Side-chain replacements in a minibinder against Pseudomonas glycerol-3-phosphate cytidylyltransferase

This site on Pseudomonas glycerol-3-phosphate cytidylyltransferase mixes hydrophobic and polar chemistry across a helix, a strand and nearby loops. A binder must cover the nonpolar side chains while accommodating the polar groups among them, which are costly to bury without hydrogen-bond partners.

Target sequence: MSGKCVKQKNIMVLCRHVGVLLNYSGLLNEVGYFHVILCSNMKEVLSTVDKTKKIDCFIVDGFRIDSTDKQYIRRLNRRCLIKNFMLIGDLAFGDQPRLFTWAKTHCIPLLGISKQPVSASDLKRYLEIL

Starting sequence of the 83-residue helical binder: SEEEKKELKEQYKSSFERIEKLKEAFKKASSSDEEESDELLKQIYKEFYSLLNSVSEAYKDDPEKLDEALKILYEAFKAVLNQ

Folding the sequences together gives this model.
């Protein structure tokens, strides 16, 4: 751990698999983010947003394009408390351009879309603009 | 279960006690000393991953017990981290 400093950005992660969720916090620590908010379900996400003034990035693992996830992201985005979104899922080739178009249409600040598994270098690349 | 939670906390009592002490110090520092607060936060994560690794090794051959233990650790640590 060569001189890594604590970054003052709040990163929230939603992942329904607790072991994977705990691994996300380790990956984020590896790239300097220690203000990590872990959520294992949408109820915890909503509770967190009610209590937290600013979330610099919301990482959504297990995102499914054909589910209610889009509706929840739009709902959360309207609160203007989440500065950026990152979507992680097993998405078909055509899904990524469609998701970026959808995000642009609804003014959702989408940093990126990635596939599982996510590495520390992936997170560093997407999150460095924070 | 509550019984499994109690057993896990007793089995790793010193680890949970160290984390609680760090949490209290972190809360005090967070209002007055950002550098100390940041260092304490790093120490909380260090203690947590030490605990997580120990539990994972102890239950590596029993996936059901490991999954339950990880859920217990998640809930305990969420109270520390997500405040």
């Amino acid at each position: 751990m060569s001189g890594k400093c604590v970054k003052q950005k709040n990163i929230m992660v939603l992942c329904r698999h607790v072991g994977v969720l705990l691994n996300y916090s380790g990956l984020l620590n590896e790239v300097g983010y220690f203000h990590v908010i872990l959520c294992s379900n949408m109820k915890e996400v909503l509770s967190t947003v009610d209590k937290t003034k600013k979330i610099d990035c919301f990482i959504v693992d297990g995102f499914r394009i054909d589910s209610t996830d889009k509706q929840y992201i739009r709902r959360l985005n309207r609160r203007c408390l989440i500065k950026n979104f990152m979507l992680i899922g097993d998405l078909a080739f055509g899904d990524q351009p469609r998701l970026f178009t959808w995000a642009k249409t609804h003014c959702i600040p989408l940093l990126g879309i990635s596939k599982q598994p996510v590495s520390a270098s992936d997170l560093k690349r997407y999150l460095e603009i924070l | 279960s509550e019984e499994e939670k109690k057993e896990l906390k007793e089995q790793y009592k010193s680890s949970f006690e160290r984390i609680e002490k760090l949490k209290e110090a972190f809360k005090k520092a967070s209002s007055s000393d950002e550098e100390e607060s940041d260092e304490l936060l790093k120490q909380i994560y260090k203690e947590f991953y030490s605990l997580l690794n120990s539990v994972s090794e102890a239950y590596k051959d029993d996936p059901e017990k490991l999954d339950e233990a990880l859920k217990i650790l998640y809930e305990a640590f969420k109270a520390v981290l997500n405040q």

All structures and binding effects here, however plausible, are computed and not measured. Replacements are in the binder, and each trial is compared with the parent, the best design up to that point.

Trial 1. Of the parent and the K71Q variant, the better predicted binder is the variant. In binder helix 3, K71 only grazes target V18, whereas Q71 packs against it. A neutral side chain may sit more easily beside this nonpolar residue. Q71 is carried forward.

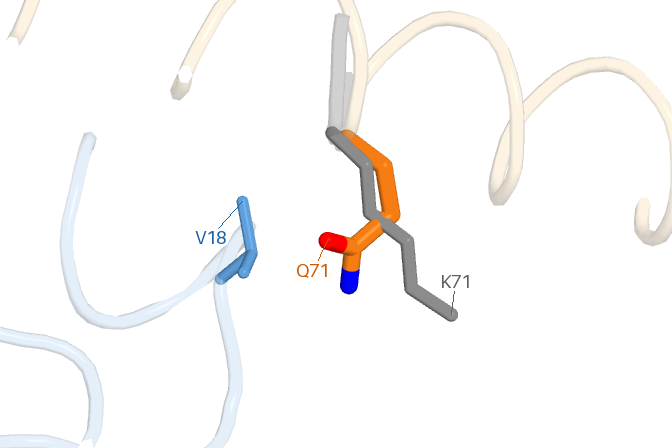
K71Q beside target V18, with the old side chain in gray, the new one in orange and target residues in blue. Each close-up shows one of several predicted models, with close polar atoms joined by dashes; some don't hold up in repeat predictions, and the text doesn't count them.

Trial 2. Carrying Y45H, the binder is predicted to bind worse than the parent. Y45, in helix 2, rests against target N29 and F34. Histidine keeps this packing and adds hydrogen bonds to N29 and the F34 backbone. However, binder D38 and K42 lose target V6, and K42 loses its bond to the target K4 backbone, which may outweigh the gains. The parent is retained.

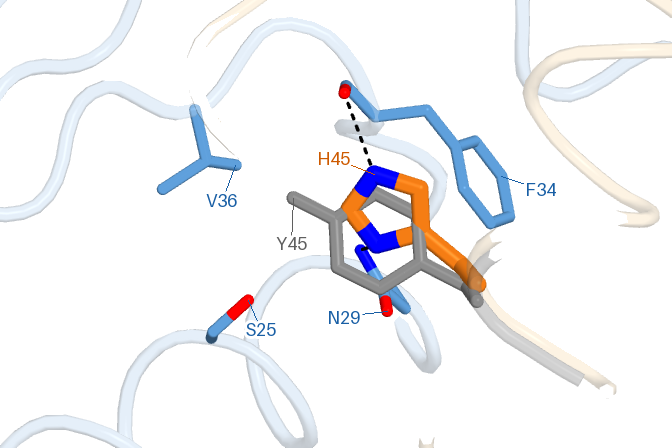
Y45H with target S25, N29, F34 and V36.

Trial 3. Introduced together, Y45H and F77Y impair predicted binding. H45 now also hydrogen-bonds to target S25. In helix 3, Y77 keeps the phenylalanine's contact with target L38, reaches L22 and bonds to the V36 backbone. The same contacts with target K4 and V6 are lost again, and the added bonds apparently do not compensate. Neither replacement is kept.

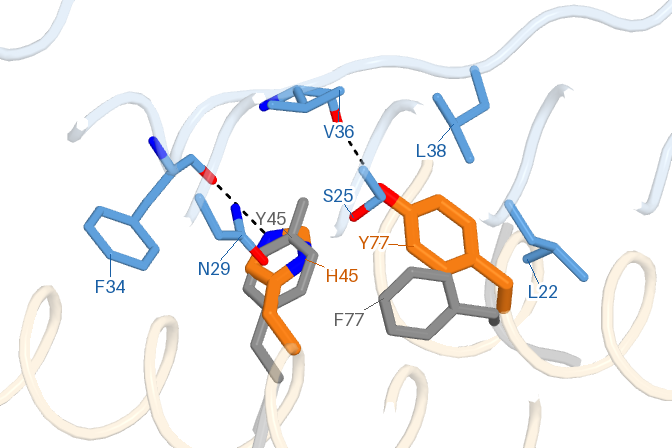
Y45H and F77Y with target L22, S25, N29, F34, V36 and L38.

Trial 4. With L41F and L52Y, predicted binding suffers greatly. In the parent's helix 2, L41 lies against target F34 and H35, and L52 against target L22. The variant has no reliable modelled placement, so crowding by either larger ring is only a conjecture. Both leucines stay.

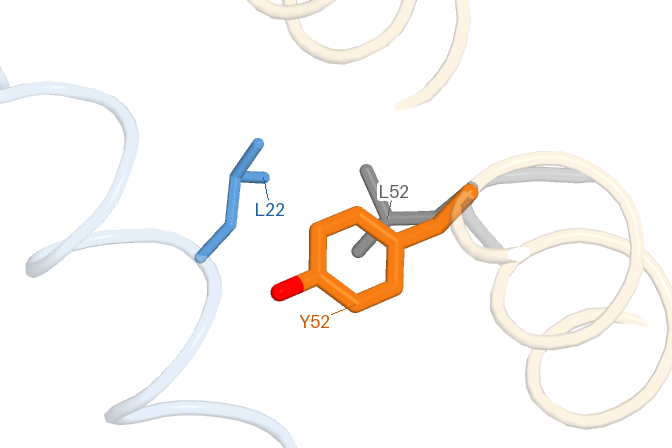
L52Y near target L22, with the variant laid onto the parent's pose.

Trial 5. Between the parent and the Y45R variant, the predictions favor the parent by far. Arginine touches target F34 and bonds to its backbone but gives up N29. Binder L41 also loses target F34, while D38 and K42 lose contacts with target V6 and K4, respectively. A flexible, charged chain seems a poor substitute for a ring here.

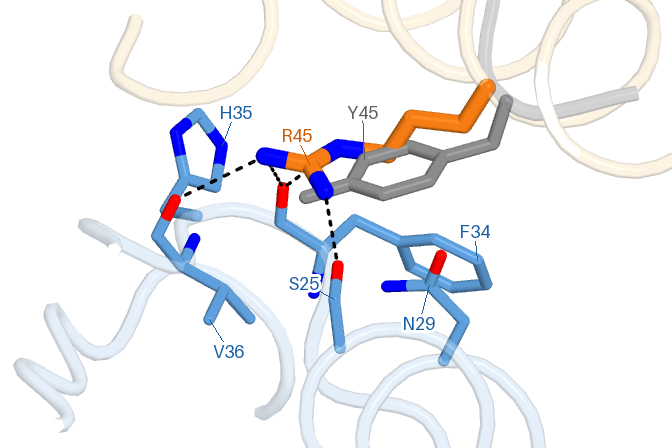
Y45R with target S25, N29, F34, H35 and V36.

Trial 6. Carrying L70A, the binder is expected to bind far worse than the parent. L70, in helix 3, only brushes target V18, G19 and L22, yet the alanine variant cannot be placed with confidence. Such light contacts do not explain the loss; leucine may also support the binder's own fold. L70 stays.

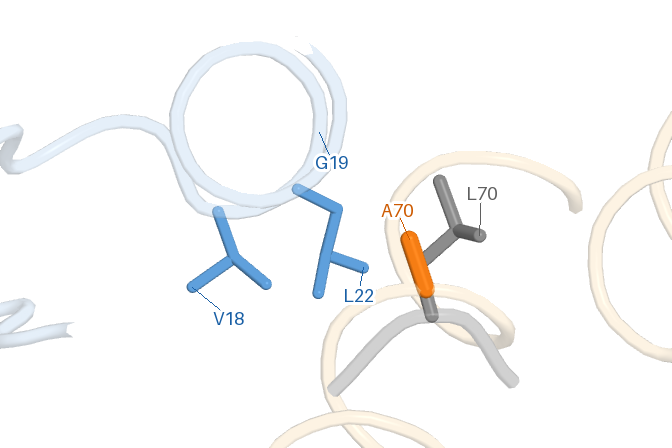
L70A with target V18, G19 and L22.

Trial 7. The combination of E34F, Y45K, L52A and Y74F severely impairs predicted binding. Binder E34 was barely in reach of target Q8, and F34, K45 and A52 of the variant find no lasting partner. In helix 3, F74 still covers target V18, L21 and L38 but lacks the tyrosine's hydrogen bonds to E44 and the L38 and S40 backbone. Any of these losses could contribute, and the set is discarded.

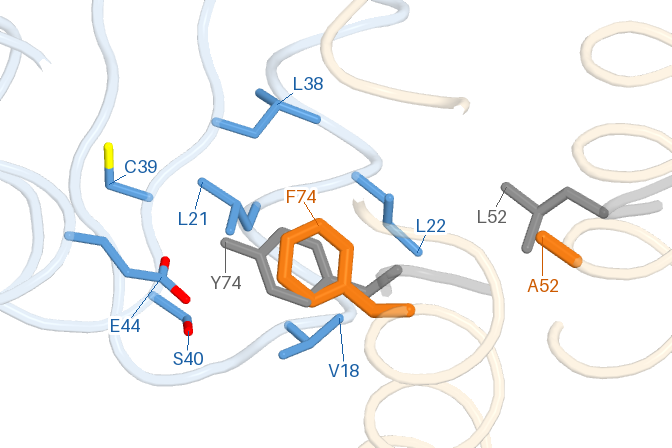
Y74F and L52A with target V18, L21, L22, L38, S40 and E44.

Trial 8. With Y45D and L52V, modelled binding suffers heavily. D45 hydrogen-bonds to target N29 but leaves F34, and V52 no longer holds target L22. Both shorter side chains give up nonpolar contact, a likely cost, although their shares cannot be separated. The parent is unchanged.

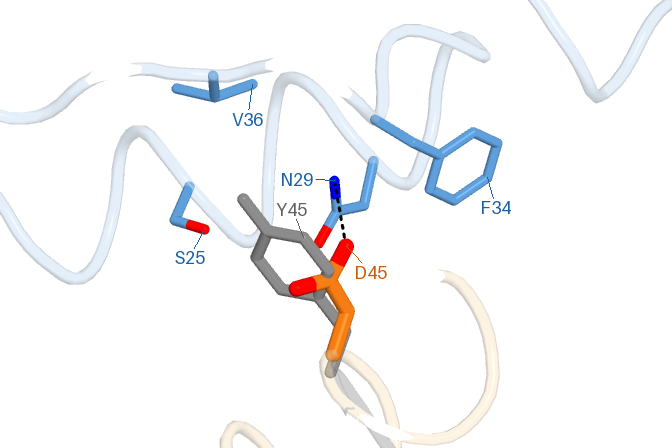
Y45D with target S25, N29, F34 and V36.

Trial 9. Of the parent and the variant with Y45K, Q71Y, Y74F and N82Q, the parent is predicted to bind much better. K45 trades target N29 and F34 for a glancing contact with V36, and Y71 only skims target V18. F74 keeps its packing without the hydrogen bonds. Q82, in the binder's terminal loop, leaves target I37 and bonds to E44 and the L38 backbone. The whole binder shifts, further obscuring individual effects, and nothing is kept.

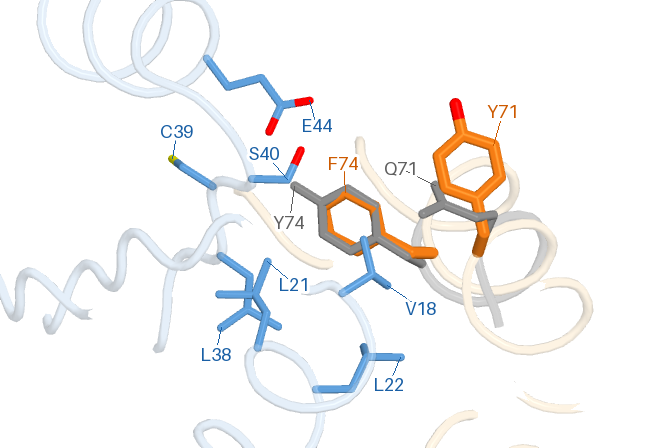
Y74F and Q71Y with target V18, L21, L22, L38, S40 and E44.

Trial 10. Carrying E34Y, Y45T, L70Q and Y74L, the binder is predicted to fall far below the parent. Y34 remains marginal at target Q8, T45 keeps only target F34, and Q70 packs against target V18. L74 covers target V18, L21, L22 and L38 but cannot hydrogen-bond through its side chain. Nonpolar cover alone may be insufficient there, although the other replacements confound this reading. The parent stands.

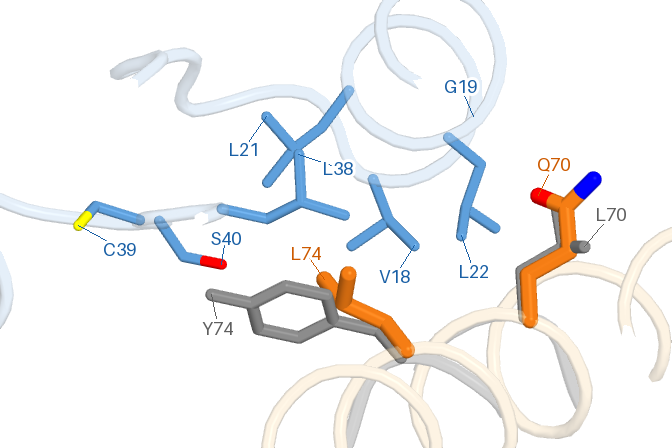
Y74L and L70Q with target V18, G19, L21, L22, L38 and S40.

Trial 11. When introduced into this binder, Y49E and F77L improve predicted binding. Y49, in helix 2, hydrogen-bonds to target S25 and the L22 and G26 backbone, whereas E49 merely grazes target M1. L77 preserves the packing against target L38. Elsewhere, binder D38 gains a bond to target H35 and L81 reaches target L38, while F48 loses target L22. These contacts do not clearly explain the gain, but Y49's bonds appear dispensable. Both replacements are carried forward.

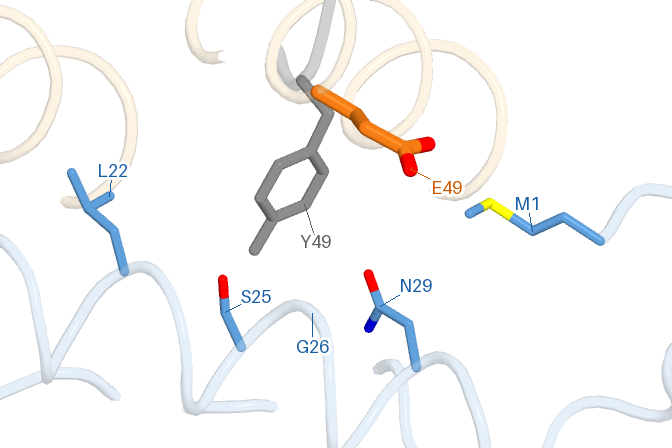
Y49E with target M1, L22, S25, G26 and N29.

Trial 12. With D38S, L52E, L77I and K78E, predicted binding suffers sharply. In the parent, D38 contacts target V6, Q8 and H35, L52 and L77 meet target leucines, and K78 forms a salt bridge with target E44. No dependable pose emerges for the variant. Repulsion between E78 and target E44, or a charge beside target L22, could be responsible, but neither is tested alone. The set is dropped.

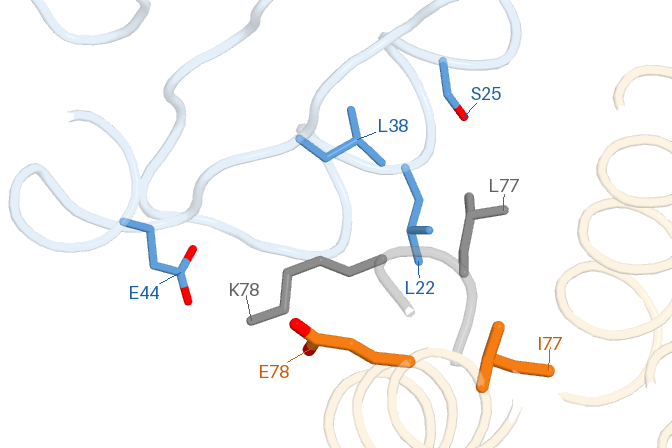
K78E and L77I with target L22, S25, L38 and E44, with the variant laid onto the parent's pose.

Trial 13. Of the parent and the variant with Y45H, E49N, L77Y and N82Q, the better predicted binder is the variant. H45 keeps the tyrosine's contacts and adds hydrogen bonds to target S25 and N29, and N49 also bonds to N29. Y77 extends from target L38 to L22 and bonds to S25 and the V36 backbone. Q82, like the asparagine, contacts target I37 and the L38 backbone.

H45 and Y77 fared worse in trial 3, alongside Y49 and N82. Here the contacts with target K4 and V6 survive, perhaps because a smaller residue at 49 lets the polar network form without unseating helix 2. All four replacements are carried forward.

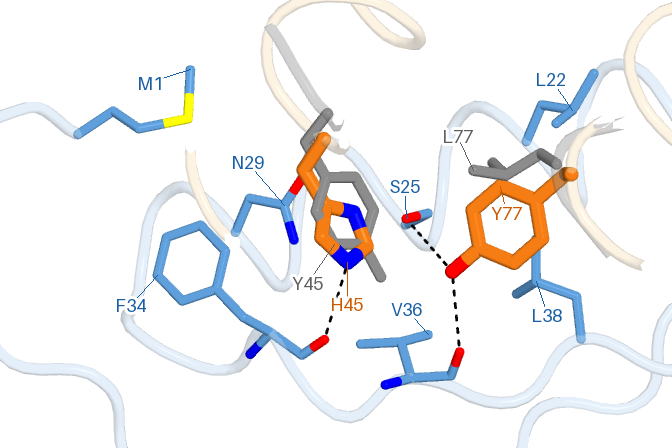
Y45H and L77Y with target L22, S25, N29, F34, V36 and L38.

Trial 14. Carrying K42M, the binder is predicted to bind about as well as the parent. Methionine keeps the packing of helix 2 against target V6 and F34 but loses the bond to the K4 backbone. The lysine's hydrocarbon stem thus seems to matter more than its amine. K42 is retained.

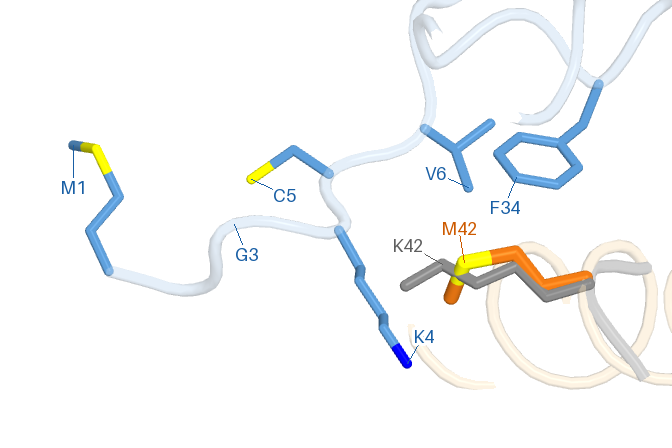
K42M with target K4, V6 and F34.

Trial 15. Together, D38N, N49L, Q71A and Y77R impair predicted binding. N38 loses the hydrogen bond to target Q8, and L49 the one to N29. A71, like Q71 in this parent, scarcely reaches target V18. R77 keeps target L38 and the V36 backbone but loses L22 and S25, and binder H45 also loses S25. The thinner polar network is a plausible cause, and the parent stays.

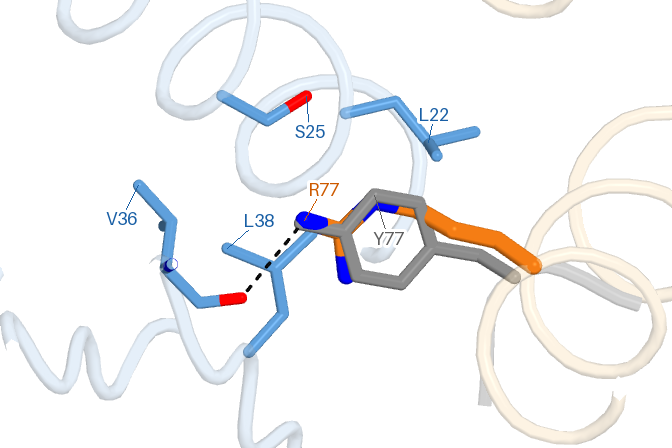
Y77R with target L22, S25, V36 and L38.

Trial 16. With L8F, predicted binding is essentially unaffected. Neither side chain at this helix 1 position makes steady contact with the target, and a new contact between binder L73 and target L22 brings no evident benefit. L8 is retained.

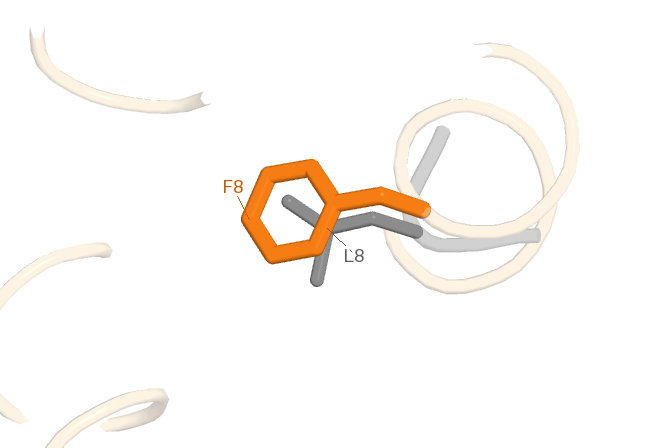
L8F, with no target residue close enough to be drawn.

The best design overall is that of trial 13, which differs from the start by Y45H, Y49N, K71Q, F77Y and N82Q. It is predicted to bind far better than the starting design, with a confidently modelled interface.

Final sequence: SEEEKKELKEQYKSSFERIEKLKEAFKKASSSDEEESDELLKQIHKEFNSLLNSVSEAYKDDPEKLDEALQILYEAYKAVLQQ

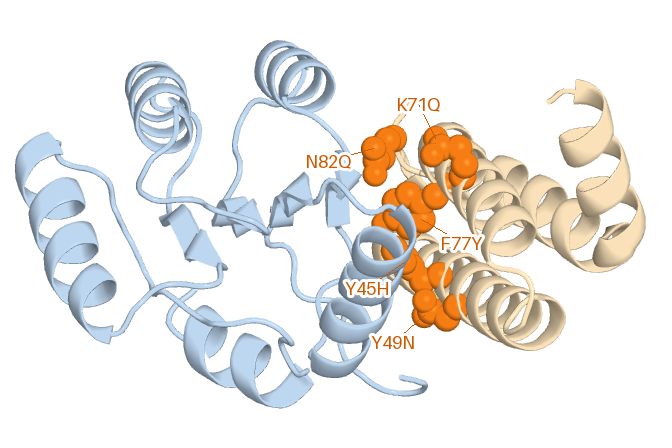
The final complex, with the target in pale blue, the binder in pale orange and side chains that differ from the start as orange spheres.

Against this target, the predictions favor nonpolar cover interspersed with neutral hydrogen-bonding groups. On helix 3, Y74 and Y77 supply both, covering the patch formed by target V18, L21, L22 and L38 while bonding to backbone, S25 and E44. They are flanked by leucine at 70, glutamine in preference to lysine at 71, a positive K78 facing target E44, and an amide at 82. On helix 2, the favored designs keep D38 near target V6 and Q8, leucines at 41 and 52, and a long lysine or methionine at 42. Position 45 suits a ring against target N29 and F34, with histidine favored only in the combination that includes N49, Y77 and Q82.

The predictions argue most directly against arginine at 45 and alanine at 70. Replacing L52 or Y74 and reversing the charge at 78 also look unfavorable, although each was tried only alongside other changes. Added hydrogen bonds are not expected to help when they come at the cost of packing elsewhere.